# Nanobody changes against a Treponema parvum RWD domain-containing protein

Target, the RWD domain-containing protein from Treponema parvum (possibly one domain of it): MEILELRQIKRTQEELYYRRKFSAEAAVSVPNSTLELPILFTIETGPLGNKEVEITFLKAPDYPLIPIKNALSQMILTMDSEGKLP

Starting nanobody, numbered sequentially along the chain: QVQLVESGGGLVQAGGSLRLSCAASGFTSPISIARWYRQAPGKEREWVAAIEIGDGNTYYADSVKGRFTISRDNAKNTVYLQMNSLKPEDTAVYYCNVEESISWFTSKQYWGQGTQVTVSA

Co-folded model of the target and the binder:
């Protein structure tokens, strides 16, 4: 399983500086298929500057949730650190 | 014991309306999102709509936008699908799906048994 891409990333709400909410389309490669998953994600910055990502799937993925959420979280955090999120 | 019970299906003429309900019980963690799916005979299951339980934001498949409305009553742990201007193409078994948020990275999905909707021409 591999996260291929996050597309159409948009900020969906005005949030406090420590909580940002987005929508996106995730392309995910799984055995014998590619999943196109509309997602919502929230990046929350804790008091020590640590960031956490909560991911919600608009459509239930046909793949185990824990591995796919972990992989998406890593990509999102990397993109955030590189300034690639709106 | 976790349960999702759909109700409100039936036979209706084209142009008519139905309201589906999905009553949830037995959950020990918050439900984060609820969804409706449908499956017509010989076809793959199709996503219809979703609602975020916390803030009430709603999302729809293009085929039902403007005709169907998803809503929730958090006090009753119930999700609804109001279906207006029904077409024969809407004939299907409708399934409720919810996601229980166990922890930051852990969630679990549950499916109801389905309720039949039949729209006659």

All structures and effects on binding are a model's predictions, not measurements.

## Round 1: Y59F and W104R

The Y59F and W104R variant gave a predicted affinity gain and became the baseline. In CDR2, Phe59 lay against the target's Leu40 and Leu58, as tyrosine had. In CDR3, Trp104 had rested on the target's Glu52, Val53 and Glu54, whereas Arg104 formed a salt bridge with that Glu52. A positive charge plausibly suited this acidic strand, but the round could not separate the two changes.

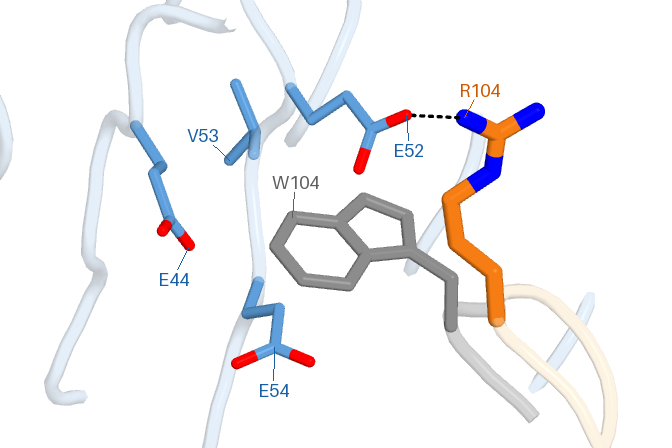
W104R beside target Glu52, Val53 and Glu54, with the old side chain gray, the new one orange and target residues blue. These views use one predicted model apiece and draw its polar contacts as dashes; only those that persist from model to model count as bonds in the text.

## Round 2: Q109N

With Q109N applied, binding was predicted to improve, and the change was kept. Gln109 in CDR3 had contacted the target's Ala60 and Leu65 and hydrogen-bonded to the backbone of its Pro61. The shorter asparagine only grazed Ala60 and Leu65. These reduced contacts did not explain the gain.

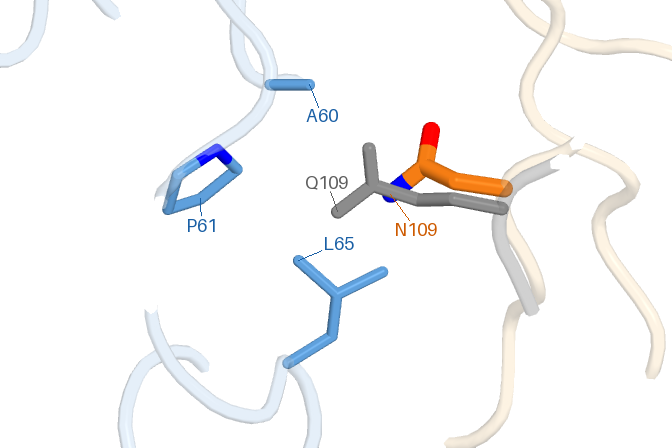
Q109N with target Ala60, Pro61 and Leu65.

## Round 3: D55Q and R104Y

For predicted binding, D55Q with R104Y was detrimental, and the baseline stood. In CDR2, Asp55's salt bridge to the target's Lys21 became a hydrogen bond from glutamine. Tyr104 gave up the bridge to target Glu52, instead touching Glu54 and making backbone hydrogen bonds with Val53, Ile55 and Lys69. The binder's Glu99 also lost its bridge to Lys69. The new bonds apparently did not make up for the lost charge pairs.

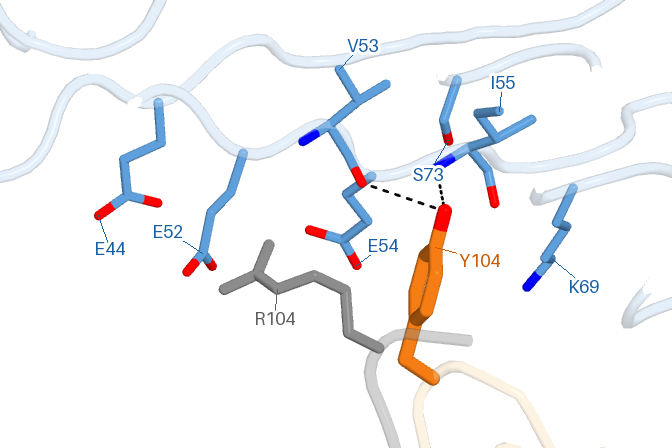
R104Y with target Glu52, Val53, Glu54, Ile55 and Lys69.

## Round 4: R104Y

R104Y alone produced a predicted affinity loss and was dropped. Tyrosine lay against the target's Glu52 and Glu54 and hydrogen-bonded to its Glu44, but the salt bridge was gone. A rigid ring seemed to suit this acidic patch less than flexible arginine did.

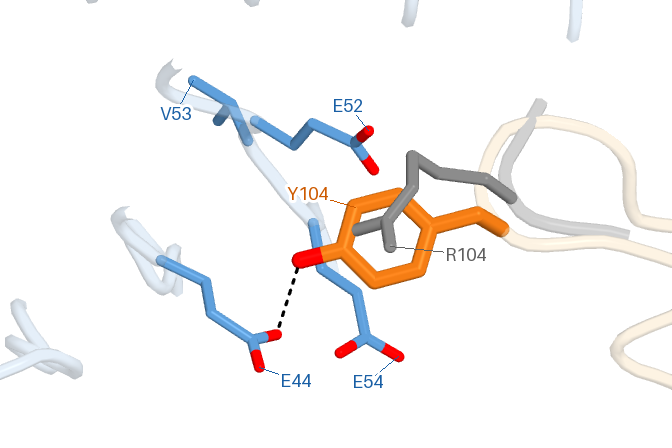
R104Y with target Glu44, Glu52 and Glu54.

## Round 5: I33F and A50L

With I33F and A50L applied, modelled binding fell sharply, and neither was kept. Ile33 in CDR1 had nestled against the target's Thr56 and Leu58, while Ala50 in CDR2 just reached Leu58. The variant could not be placed reliably on the target. Enlarging both side chains may have crowded the space around Leu58.

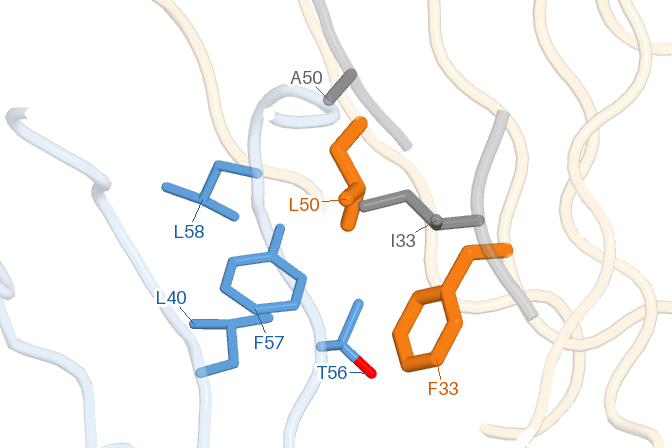
I33F and A50L with target Leu40, Thr56, Phe57 and Leu58.

## Round 6: D55Y and S107R

D55Y with S107R was strongly detrimental to predicted binding and was discarded. Asp55 had paired with the target's Lys21, and Ser107 in CDR3 had lightly brushed its Leu65 and Lys69. No dependable binding geometry emerged. Removing an acid beside one lysine and adding a bulky positive group near another could each have contributed.

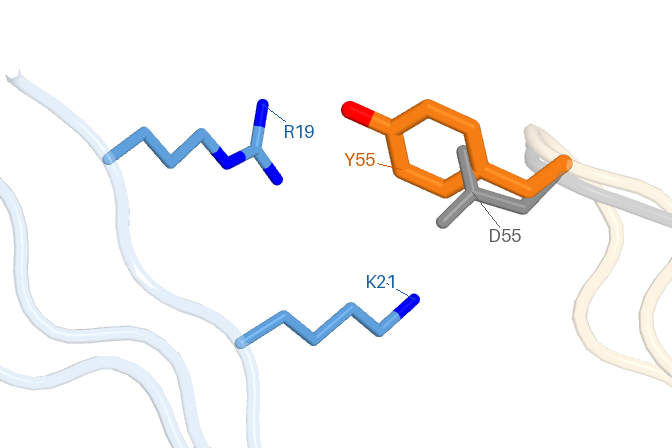
D55Y near target Arg19 and Lys21, with the variant laid onto the earlier design's pose.

## Round 7: N57G

The N57G variant showed a predicted affinity gain and became the baseline. Asn57 in CDR2 had made only glancing contact with the target's Lys21, and glycine made no lasting contact at all. Nearby, however, the binder's Asp55 gained a salt bridge to target Arg19. Glycine's backbone freedom may have let the loop present that acid better.

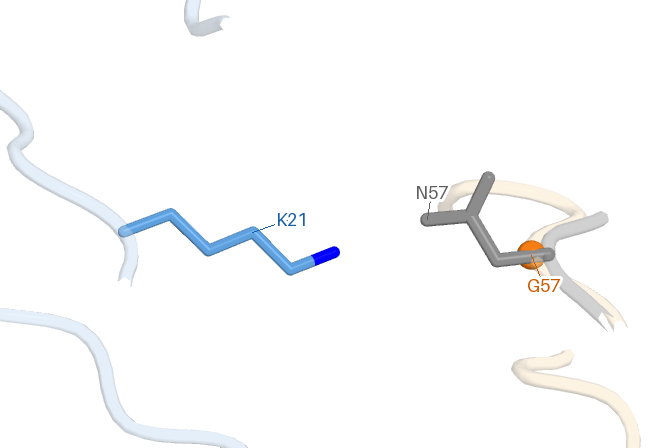
N57G with target Lys21.

## Round 8: F105W and S107L

With F105W and S107L applied, binding was predicted to weaken greatly, so the baseline stayed. At CDR3 position 105, contact moved from the target's Ser73 to Asn70 on the same helix. Leu107 pressed against target Leu65 and Lys69 but lacked serine's hydrogen bond to that lysine. The salt bridges from binder Glu99 to target Lys69 and from binder Arg104 to target Glu52 both disappeared, suggesting that the added bulk had displaced the loop.

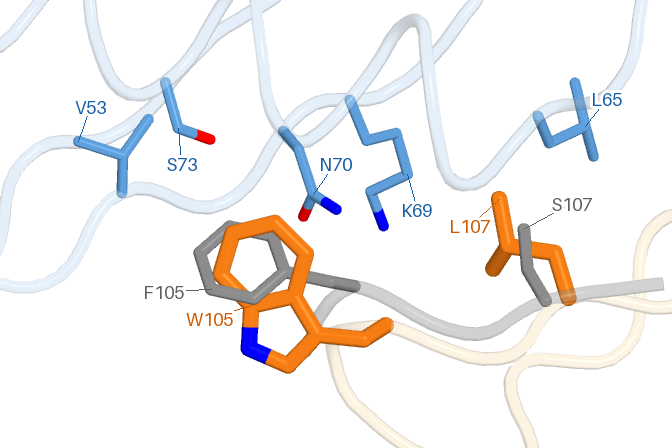
F105W and S107L with target Leu65, Lys69, Asn70 and Ser73.

## Round 9: F59Y

For predicted binding, the reversion F59Y was detrimental, and Phe59 was retained. Both rings contacted the target's Leu40 and Leu58. The added hydroxyl was probably a poor match for this hydrophobic patch, which suggested that Y59F had contributed to the gain in round 1.

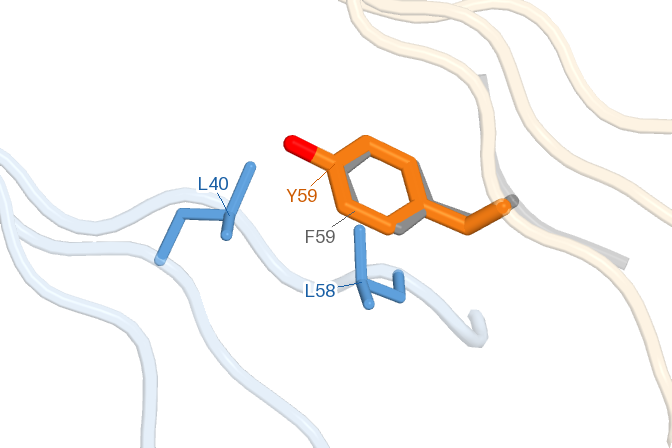
F59Y with target Leu40 and Leu58.

## Round 10: F59W

The F59W variant suffered a large predicted affinity loss and was set aside. Tryptophan still lay on the target's Leu40 and Leu58, but the binder's Asp55 lost its bridge to target Arg19. The larger ring may have shifted CDR2, so size seemed to matter here as well as hydrophobicity.

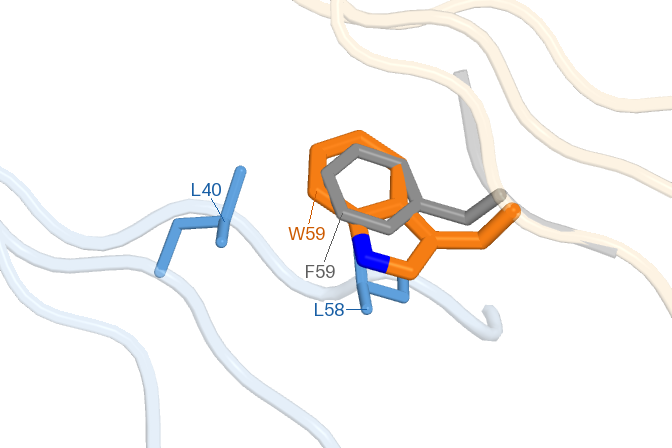
F59W with target Leu40 and Leu58.

## Round 11: A50L and E52Y

With A50L and E52Y applied, modelled binding was much reduced, and neither was carried forward. The binder's Glu52, in CDR2, had bridged to the target's Lys21 and leaned on its Leu40, while Ala50 sat at the edge of target Leu58. The model found no trustworthy arrangement for the complex. Lost charge or crowding could have been responsible. A50L had now appeared in two such variants, though never alone.

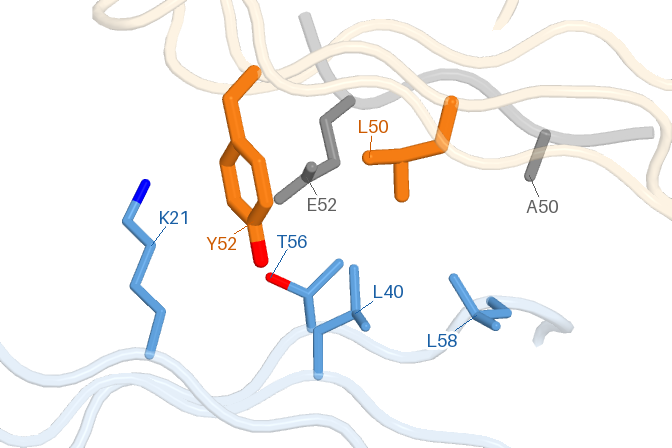
E52Y and A50L with target Lys21, Leu40, Thr56 and Leu58.

## Round 12: F105W

F105W alone was unfavorable for predicted binding and was dropped. Phenylalanine had touched the target's Ser73, and tryptophan spread across Lys69, Asn70 and Ser73. The broader contact did not account for the loss. The decline was smaller than in round 8, suggesting that S107L had added to the damage there.

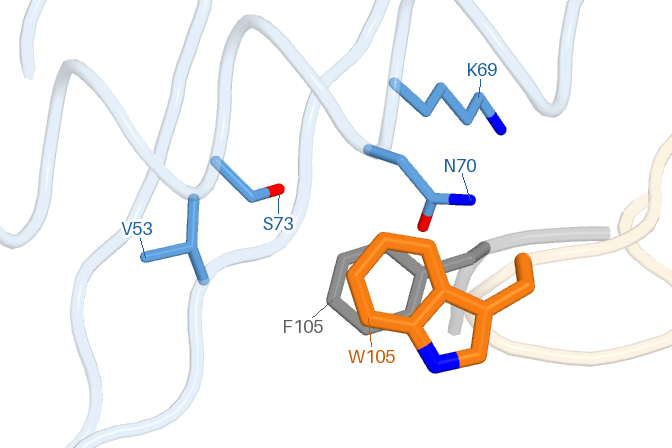
F105W with target Lys69, Asn70 and Ser73.

## Round 13: R104I

The R104I variant gave a predicted affinity loss, and arginine stayed. Arg104 had lain along the target's Glu52 and Val53 and paired with the glutamate, whereas isoleucine scarcely reached either. A short, branched hydrocarbon presumably had little to offer this polar strand.

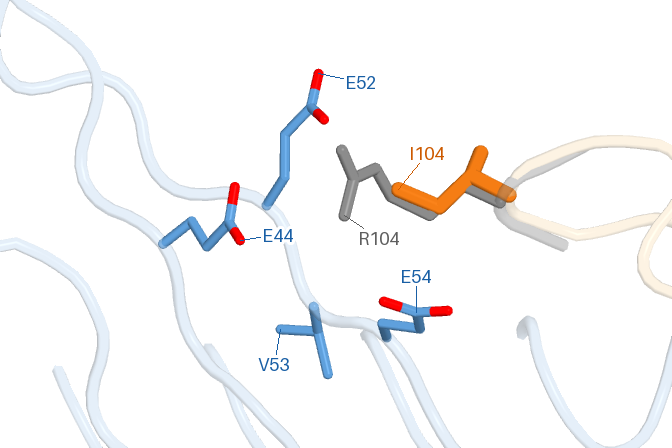
R104I with target Glu52, Val53 and Glu54.

## Round 14: N97S and R104Y

With N97S and R104Y applied, expected binding dropped steeply, and the baseline held. In CDR3, Ser97 lost asparagine's faint contact with the target's Ala60. Tyr104 left target Glu52 for Glu54 and Lys69, making backbone hydrogen bonds with Ile55 and Lys69. The binder's Phe105 gained contact with target Ile66, but its Arg35 lost contact with target Lys59, and its Glu99 and Ser107 both let go of Lys69. This wider rearrangement probably cost more than it gained.

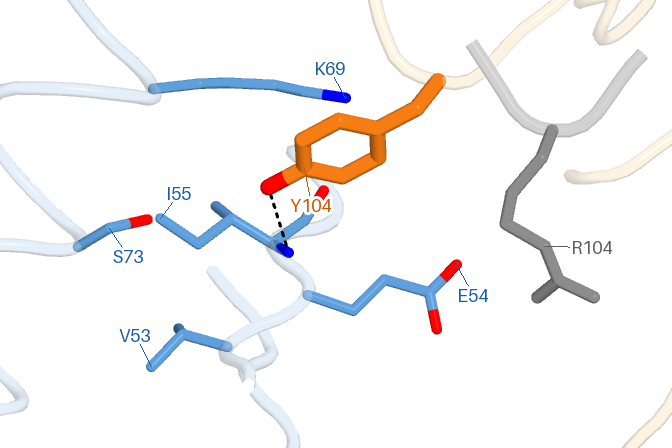
R104Y with target Glu54, Ile55 and Lys69, with the old binder laid onto the new pose.

## Round 15: R104Q and T106D

For predicted binding, R104Q with T106D was beneficial, and the pair entered the baseline. Gln104 exchanged the salt bridge to target Glu52 for a hydrogen bond to the backbone of target Val53. Asp106, also in CDR3, sat against the target's Ile66, which threonine had only skimmed. Neither change could be credited alone, but the bridge was evidently dispensable in this combination.

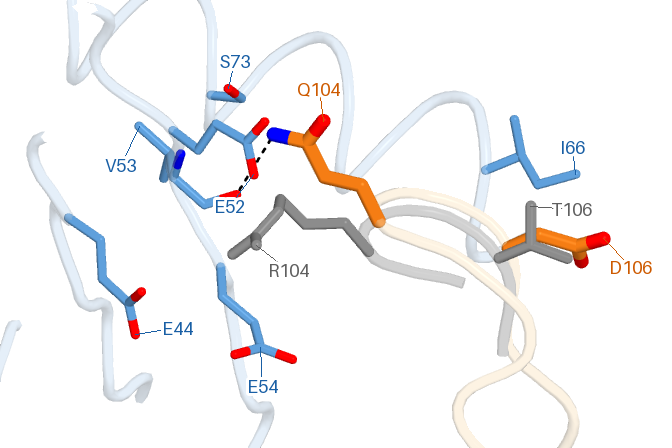
R104Q and T106D with target Glu52, Val53 and Ile66.

## Round 16: F105W

On the new baseline, F105W again gave a predicted affinity loss and was not kept. Phenylalanine now contacted the target's Lys69, Asn70 and Ser73, and tryptophan met the same residues. The larger ring gained no partner, though the contacts did not reveal why it fared worse.

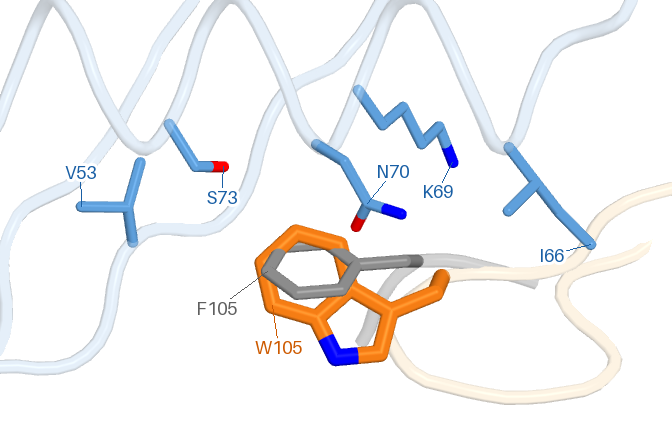
F105W with target Lys69, Asn70 and Ser73.

## Round 17: E52S and F59I

With E52S and F59I applied, binding was predicted to be far weaker, and the baseline remained. The variant's position on the target was uncertain. Serine lacked the charge that had paired the binder's Glu52 with target Lys21, and isoleucine lacked the ring that had covered target Leu40 and Leu58. Either loss could have undermined the hold of CDR2.

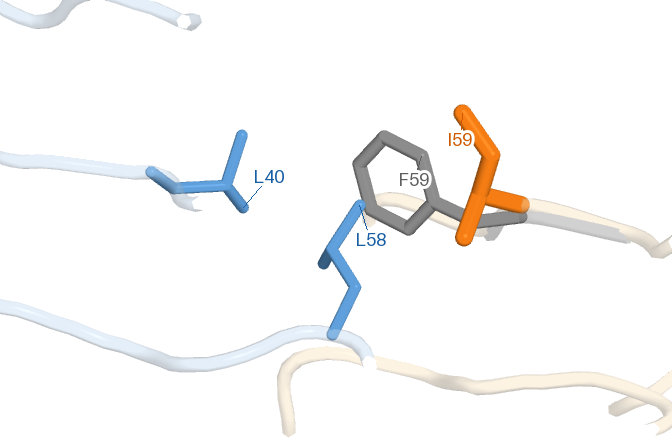
F59I near target Leu40 and Leu58, with the variant laid onto the earlier design's pose.

## The final design

The best design came from round 15 and differed from the start by N57G, Y59F, W104Q, T106D and Q109N. Its predicted binding was far better than the starting design's, and its interface was modelled with confidence.

Final sequence: QVQLVESGGGLVQAGGSLRLSCAASGFTSPISIARWYRQAPGKEREWVAAIEIGDGGTFYADSVKGRFTISRDNAKNTVYLQMNSLKPEDTAVYYCNVEESISQFDSKNYWGQGTQVTVSA

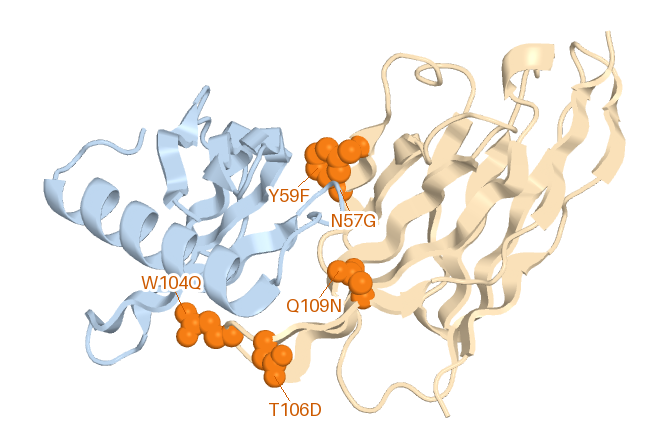
The final complex, with the target pale blue, the binder pale orange and the side chains that differ from the start as orange spheres.

## What the predictions favored

The predictions favored a close hydrophobic fit around the target's Leu40, Thr56 and Leu58, supplied by the binder's Ile33, Trp47 and Phe59. Phenylalanine outperformed both tyrosine and tryptophan at 59. The binder's Arg35, Tyr37 and Trp47 hydrogen-bonded to the target backbone from Phe57 to Ala60, although none was varied.

The target's basic residues were best met by acids: binder Glu52 and Asp55 at Lys21, Asp55 also at Arg19, and Glu99 at Lys69. Glycine at binder position 57 appeared to help Asp55, which held its bridges despite lying near the target's like-charged Glu14.

In CDR3, the predictions preferred a flexible polar side chain at 104, either arginine or glutamine accompanied by Asp106. Against the target helix they favored Phe105 over tryptophan, with Asp106 at Ile66 and a small hydrogen-bonding Ser107 at Lys69. Asparagine did better than glutamine at 109.

The changes to avoid were tyrosine or isoleucine at binder position 104 and larger rings at 59 or 105. Added bulk at 33, 50 or 107 and removal of the acids at 52 or 55 also fared poorly, though only ever in paired changes. Extra contact alone was an unreliable guide to predicted affinity.